# Designing a minibinder against phosphoglycerate kinase

The target is a bacterial phosphoglycerate kinase, possibly a single domain of it.

Target sequence: MGLDMYVYSTRSKKPVEEIHKVKMTNELCYWRKHPNLHGWMEELYRERGGEESFNCVYIELFEEDVVNLEKAINEEILPETRGFFFGQSDGEEKQYDLEQVAKMKVQLSKGRRLFYTSWW

Starting binder: QNLAEYEEPIREFVRNYRGLFERYRERGLPLPGVDPEAVLDRFLANPFDPEAQEAMEDLKTAYKRLQ

The predicted pose of the binder on its target:
Amino acid sequence: MGLDMYVYSTRSKKPVEEIHKVKMTNELCYWRKHPNLHGWMEELYRERGGEESFNCVYIELFEEDVVNLEKAINEEILPETRGFFFGQSDGEEKQYDLEQVAKMKVQLSKGRRLFYTSWW
Amino acid sequence: QNLAEYEEPIREFVRNYRGLFERYRERGLPLPGVDPEAVLDRFLANPFDPEAQEAMEDLKTAYKRLQ
């Protein structure tokens, strides 16, 4: 039991409301039990009017979102986040997180779309 | 107050998986030999039972494969 976190890259043109119908074949990023990153993603989801439990749902990451995420990681201001299934962020993730952001930027520069989701 | 402190997170977890079942039903993906409601009911009855947790993990994995 516990938080698994993913970013997928896709060429699909489906709107975000239908993205769950897309077979995701390119897992770009993976984290396990990094709730502070998950909390950042959930804040983005809620700002866009997301009302579901943030589990097994997608949020699209655009270039501006990736830039903002990189800034939050560099400034060490990812929100302190807790959850029954989430474990804890251990304070050692920064370099790995920045490597994932670099991969996101490359995919966006190639015209690919990015979607974050989690399973917990 | 032990299980009480986890009661709402567990109920939300169960509601979320029921919502997931609905979202994937339109993809025609029932799991042969698995009753998802029975798995969820067992987990809700005792979320700390290792067998209930394992059954829940198997269900999660099966649905993730359908993604």

All structures and binding effects described here come from computation, not from measurement.

## Binder helix 1 and the loops

The first variant, Y6W+E12R, leaves predicted binding about where it was. Both edits lie in binder helix 1, one enlarging an aromatic ring and the other reversing a charge. Neither this variant nor the starting design can be placed reliably on the target, so the start remains the best design so far.

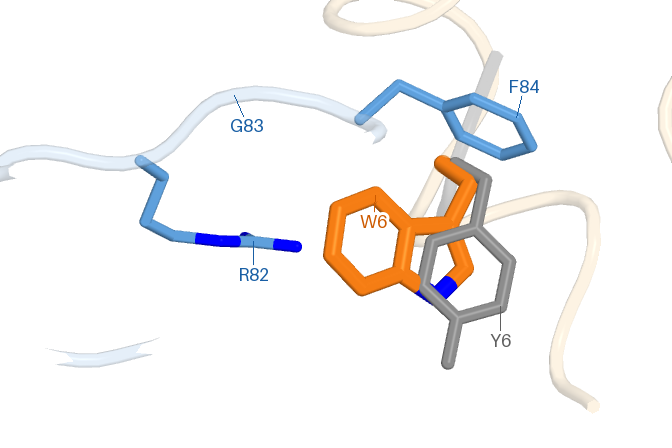
Y6W near target R82, G83 and F84, with the old binder superposed on the new pose; close-ups show the old side chain in gray, the new one in orange and target residues in blue. Here and below, any dashes link polar atoms that lie close in one sampled model; some don't hold up in repeat predictions, and the text doesn't count them.

F13M+E26M is likewise neither favored nor disfavored by the calculation. Flexible methionines replace a ring and an acid in helix 1, but the binding mode stays undefined and the edits are dropped.

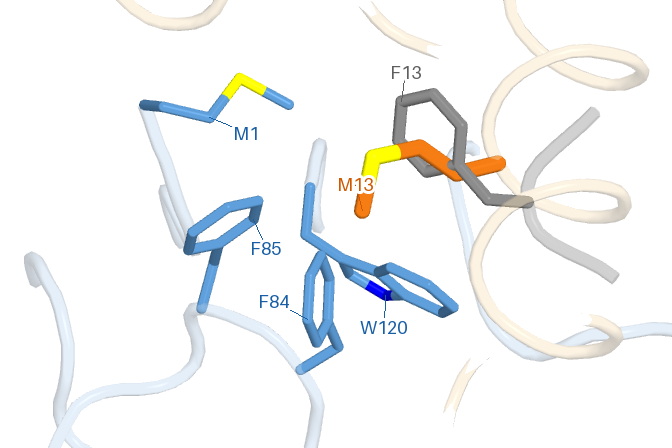
F13M, with target M1, F84, F85 and W120.

Y6I+F48R is a poorer predicted binder than the start. It removes aromatic rings from helix 1 and a loop. With no trustworthy placement before or after, contacts cannot explain the decline.

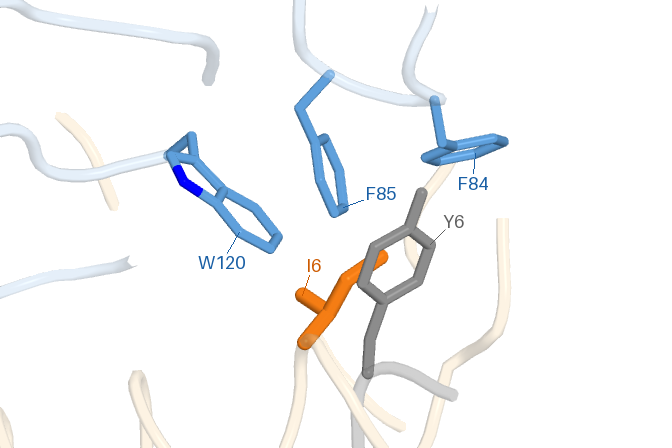
Y6I near target F84, F85 and W120, with the old binder superposed on the new pose.

R23I+Q67E is expected to reduce affinity. The binder loses a positive charge in helix 1 and gains a negative one at its C-terminus. Its position on the target is still uncertain, so the cause is unknown and the start is retained.

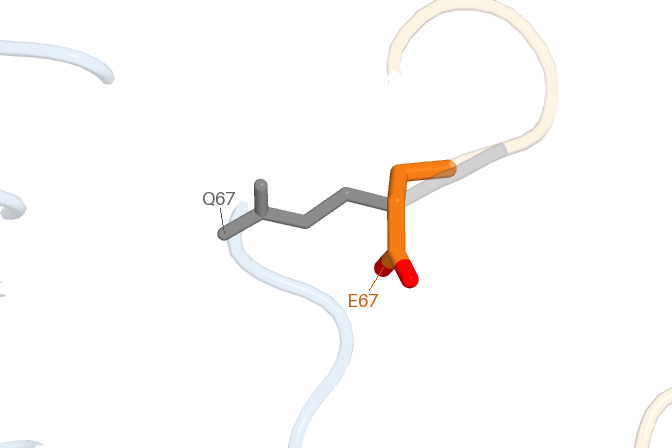
Q67E, with the old binder superposed on the new pose and no target residue near enough to draw.

P9E+F13N is predicted to stabilize the complex, and it becomes the best design so far. A credible binding mode now appears. Binder E9 lies against target G83 and F84 and hydrogen-bonds to the F84 backbone. Binder N13 rests against target F85 and W120, with hydrogen bonds to N55 and the W120 backbone. Removing proline may regularize helix 1, while asparagine offers polar groups that phenylalanine and methionine lack. The two effects cannot be separated.

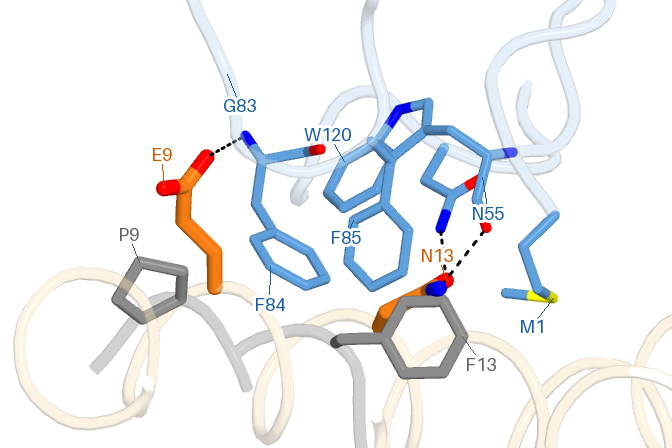
F13N and P9E, with target M1, N55, G83, F84, F85 and W120.

The calculation favors N16F+P30S+F48Y, and all three edits are carried forward. In helix 1, binder N16 hydrogen-bonded to target S53 and touched N55; F16 instead spreads its ring over S53, N55 and C56. In the binder's loops, position 30 makes no lasting target contact either way, and Y48 meets target F84 as F48 did. Binder Y17 also gains a hydrogen bond to target N55, while binder E12 lets go of S53. Broader coverage by F16 is a plausible contributor, though it is not tested alone.

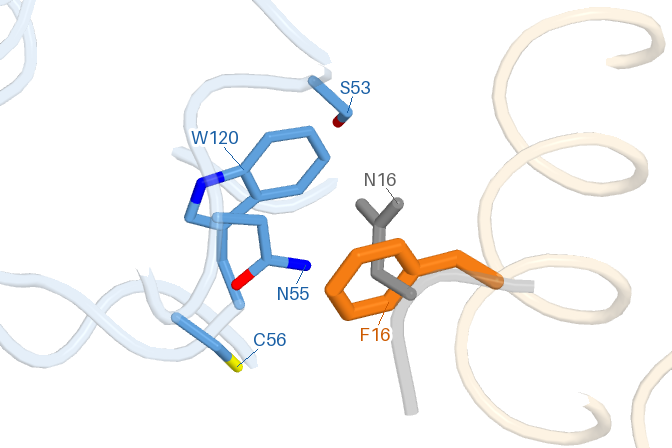
N16F, with target S53, N55, C56 and W120.

## The target loops around N55 and F84

I10L+F16Y+K60V is predicted to bind far more weakly than the best design so far. Before the edits, binder I10 touched target F84, F16 covered the S53 to C56 stretch, and K60 in helix 3 lay along target W119 and hydrogen-bonded to the W120 backbone. Afterward, the binder has no dependable placement at all. Three contact sites change together, so the loss cannot be assigned to one, and none of the edits is kept.

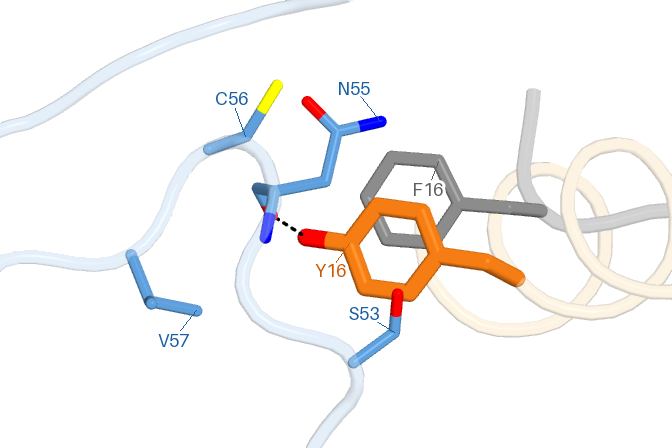
F16Y, with target S53, N55, C56 and V57.

With E9Q+N13H+P47K, expected affinity is essentially unchanged. Binder Q9 stays against target F84 and F85 but lacks the G83 contact and backbone hydrogen bond of E9. H13 keeps target F85 and reaches M1, giving up the bond to the W120 backbone. Loop position 47 goes from grazing target F84 to making no persistent contact. Gains elsewhere, including a hydrogen bond from binder Q67 to target Y58, may offset the losses. The best design so far stays as it is.

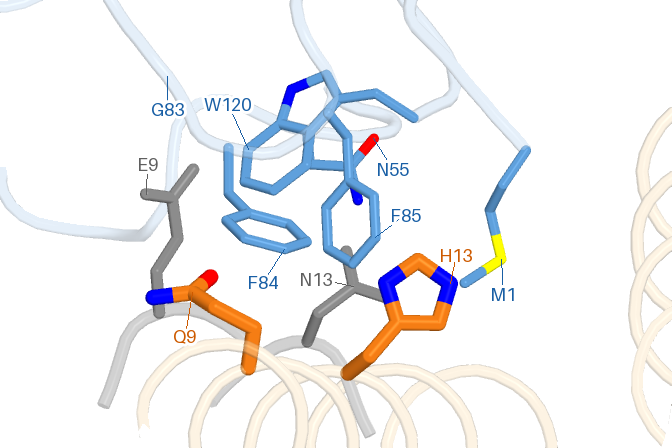
E9Q and N13H, with target M1, N55, G83, F84, F85 and W120.

Binder Y6F is expected to enhance affinity and is adopted. Tyrosine touched target G83 and F84, whereas phenylalanine touches only F84. Farther away, binder L20 gains contact with target C56, and binder Y63 with W119. This single edit removes only a hydroxyl for which no target hydrogen bond was seen. A nonpolar ring may suit F84 better, or may let the helices settle differently.

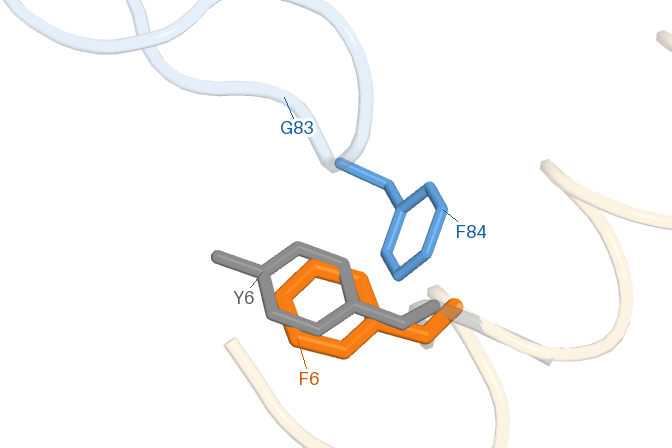
Y6F, with target G83 and F84.

## The target's N-terminus, strands and neighboring loops

E57L, in helix 3, is strongly disfavored by the calculation. Binder E57 lay against target M1, hydrogen-bonded to its backbone and formed a salt bridge with target R32. Leucine can make neither polar interaction and holds no stable contact with the target. Binder Y17 and L20 also lose target W119. The site appears to need a side chain with reach and a polar tip, and E57 stays.

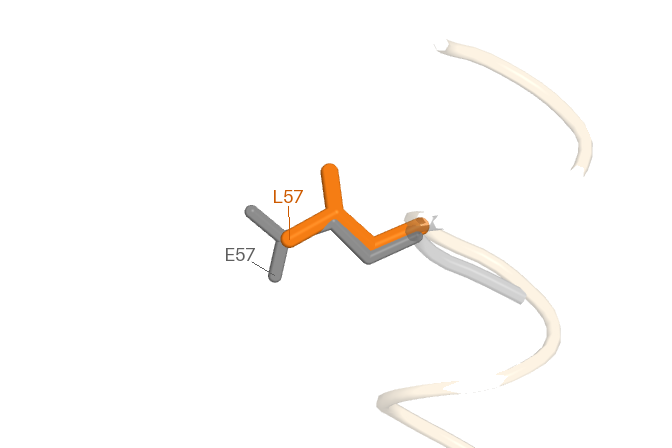
E57L, with the old binder superposed on the new pose and no target residue near enough to draw.

F16L+Q53M gives a much poorer predicted binder and is discarded. Binder L16 retains target N55 and C56 but no longer reaches S53. In helix 3, M53 only brushes target M1, where Q53 sat firmly. Binder E9 also loses its hydrogen bond to the target F84 backbone. Thinner coverage at either edited site could be responsible.

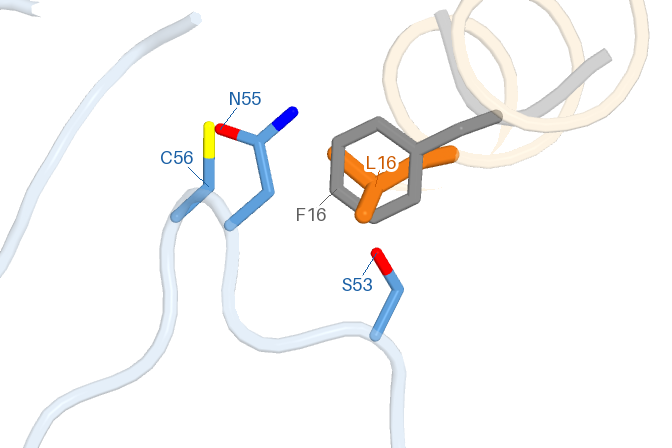
F16L, with target S53, N55 and C56.

E9D+L20M is predicted to destabilize the complex greatly. The shorter D9 preserves the hydrogen bond to the target F84 backbone but not the close fit against G83 and F84. Binder M20 only skims target C56 and W119, both of which L20 engaged, and binder Y17 loses target N55 and C56. That backbone bond is evidently not enough to rescue the variant, which suggests that packing along helix 1 matters. Both edits are dropped.

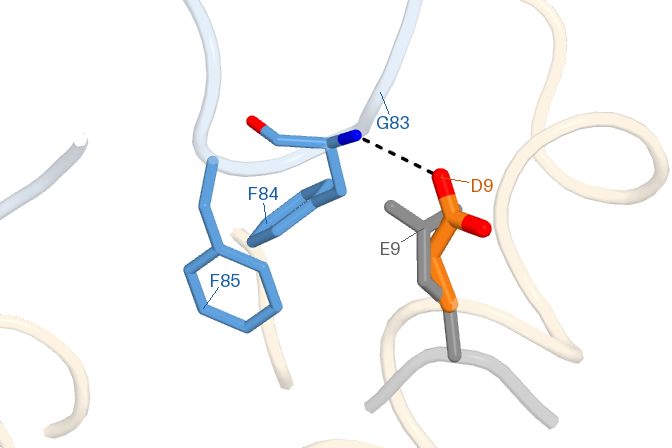
E9D, with target G83, F84 and F85.

For M56F+K64F, both in helix 3, the calculation expects sharply reduced affinity. Position 56 has no sustained target contact with either side chain. Binder K64 lay against target Y6 and W119 and hydrogen-bonded to target Y8; F64 touches Y8, T117 and W119 without that bond. The binder shifts, and its E9 and I10 lose interactions around target F84. Either new ring might cause the displacement, and neither is kept.

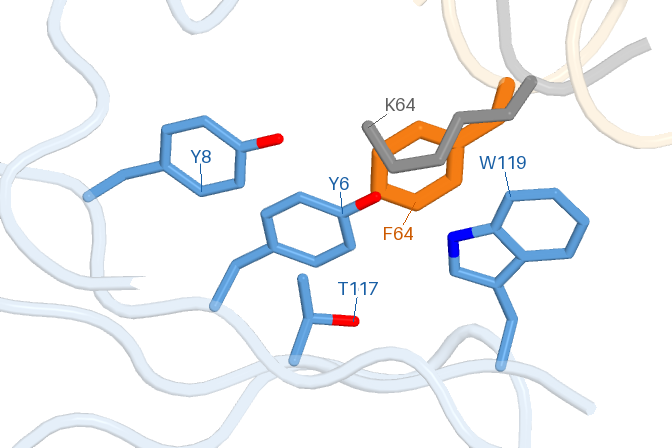
K64F, with target Y6, Y8, T117 and W119.

## The site around target W120 and R32

N13Y on its own is predicted to bind much more weakly, so N13 stays. Asparagine touched target F85 and hydrogen-bonded to the W120 backbone. Tyrosine contacts both residues but makes no such bond. Meanwhile, binder F16 loses target S53, and binder Y17 and L20 lose C56. A large ring here probably pushes the following turns of helix 1 away from the target.

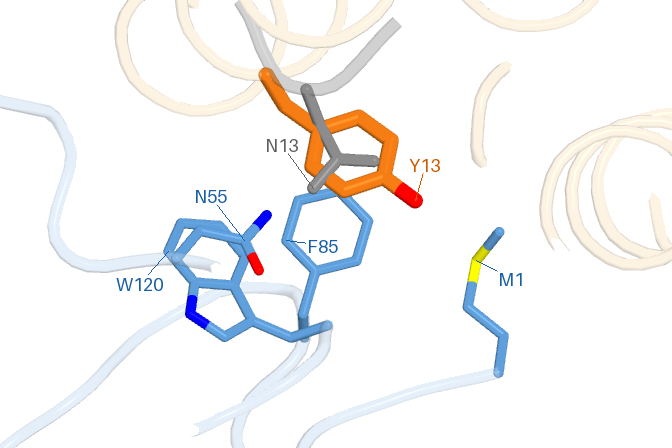
N13Y, with target M1, N55, F85 and W120.

The calculation heavily disfavors N13H+L20K+Y48F, which is also set aside. Binder H13 touches target F85 and W120 without the backbone bond of N13. K20 scarcely reaches target C56 and loses W119, while position 48 stays on target F84. Binder Y17 loses C56 and W119 too, and the salt bridge from binder E57 to target R32 disappears. Histidine was tolerated in an earlier combination, so a charge at the hydrophobic position 20 is a reasonable suspect, though unproven.

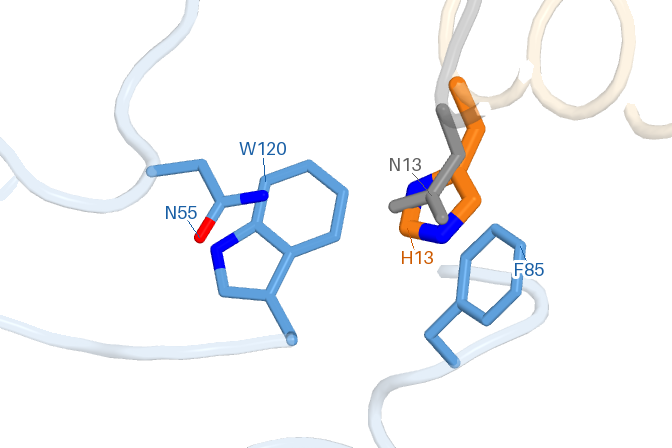
N13H, with target N55, F85 and W120.

I10V+E57R is predicted to bind more tightly and becomes the best design so far. The smaller V10 leaves target F84 and only grazes F85. Binder R57 gives up glutamate's salt bridge to target R32 and its bond to the M1 backbone. Instead it forms a salt bridge with target D4, hydrogen-bonds to Y30 and lies against M1 and R32. Binder Q53 gains a backbone-to-backbone hydrogen bond with target M1, while binder E9 loses its bond to the F84 backbone.

The new polar network may outweigh the repulsion between binder R57 and target R32, although V10 could share the credit. Glutamate and arginine both find partners here, which leucine does not.

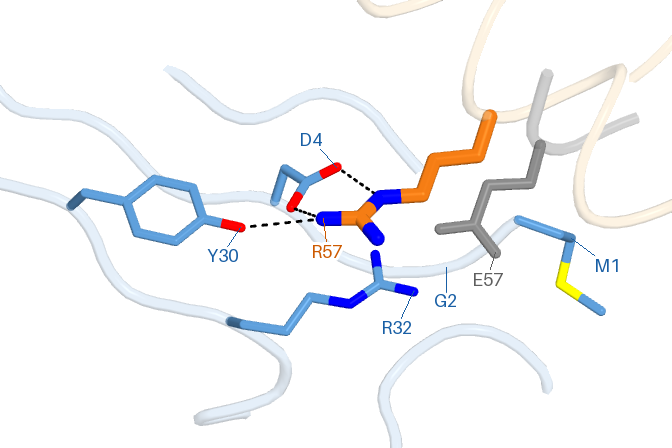
E57R, with target M1, G2, D4, Y30 and R32.

## The whole interface

The best design overall carries Y6F+P9E+I10V+F13N+N16F+P30S+F48Y+E57R. It is a far better predicted binder than the start, and its interface is modelled with confidence.

Final binder: QNLAEFEEEVRENVRFYRGLFERYRERGLSLPGVDPEAVLDRFLANPYDPEAQEAMRDLKTAYKRLQ

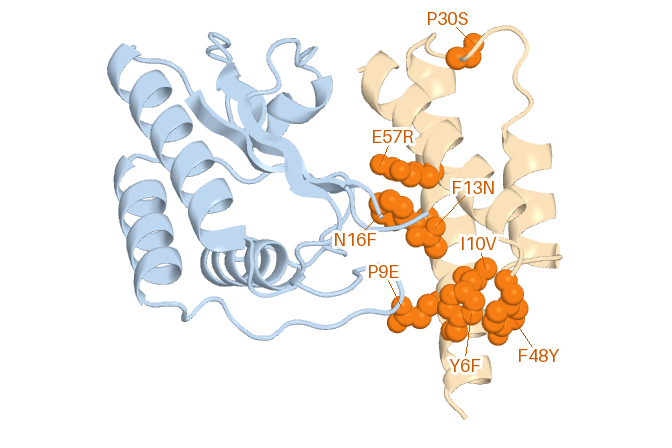
The final complex, with the target in pale blue, the binder in pale orange and side chains that differ from the start as orange spheres.

Along binder helix 1, the predictions favor close packing against the target's loops. Binder E5, F6 and E9 gather around target F84, with phenylalanine preferred to tyrosine at position 6. Position 13 suits a compact polar residue, asparagine, which touches target F85 and bonds to the W120 backbone. Binder F16 covers target N55 and C56. Binder Y17 combines ring contacts to C56 and W119 with hydrogen bonds to N55 and the W120 backbone, and hydrophobic L20 rests on W119.

Along helix 3, the predictions favor long side chains with polar ends. Binder Q53, joined by F43 from helix 2, holds target M1, and R57 engages target D4 and Y30. Binder K60, Y63 and K64 flank target W119, with K64 also bonding to Y8. At the C-terminus, binder R65 and Q67 hydrogen-bond to the target's H20 to K23 segment, and Q67 also to Y58.

The clearest things to avoid, according to the calculation, are tyrosine at binder position 13 and leucine at 57. Replacing F16, L20, K60 or K64, or shortening E9, is also associated with much weaker predicted binding, but only in combination with other edits.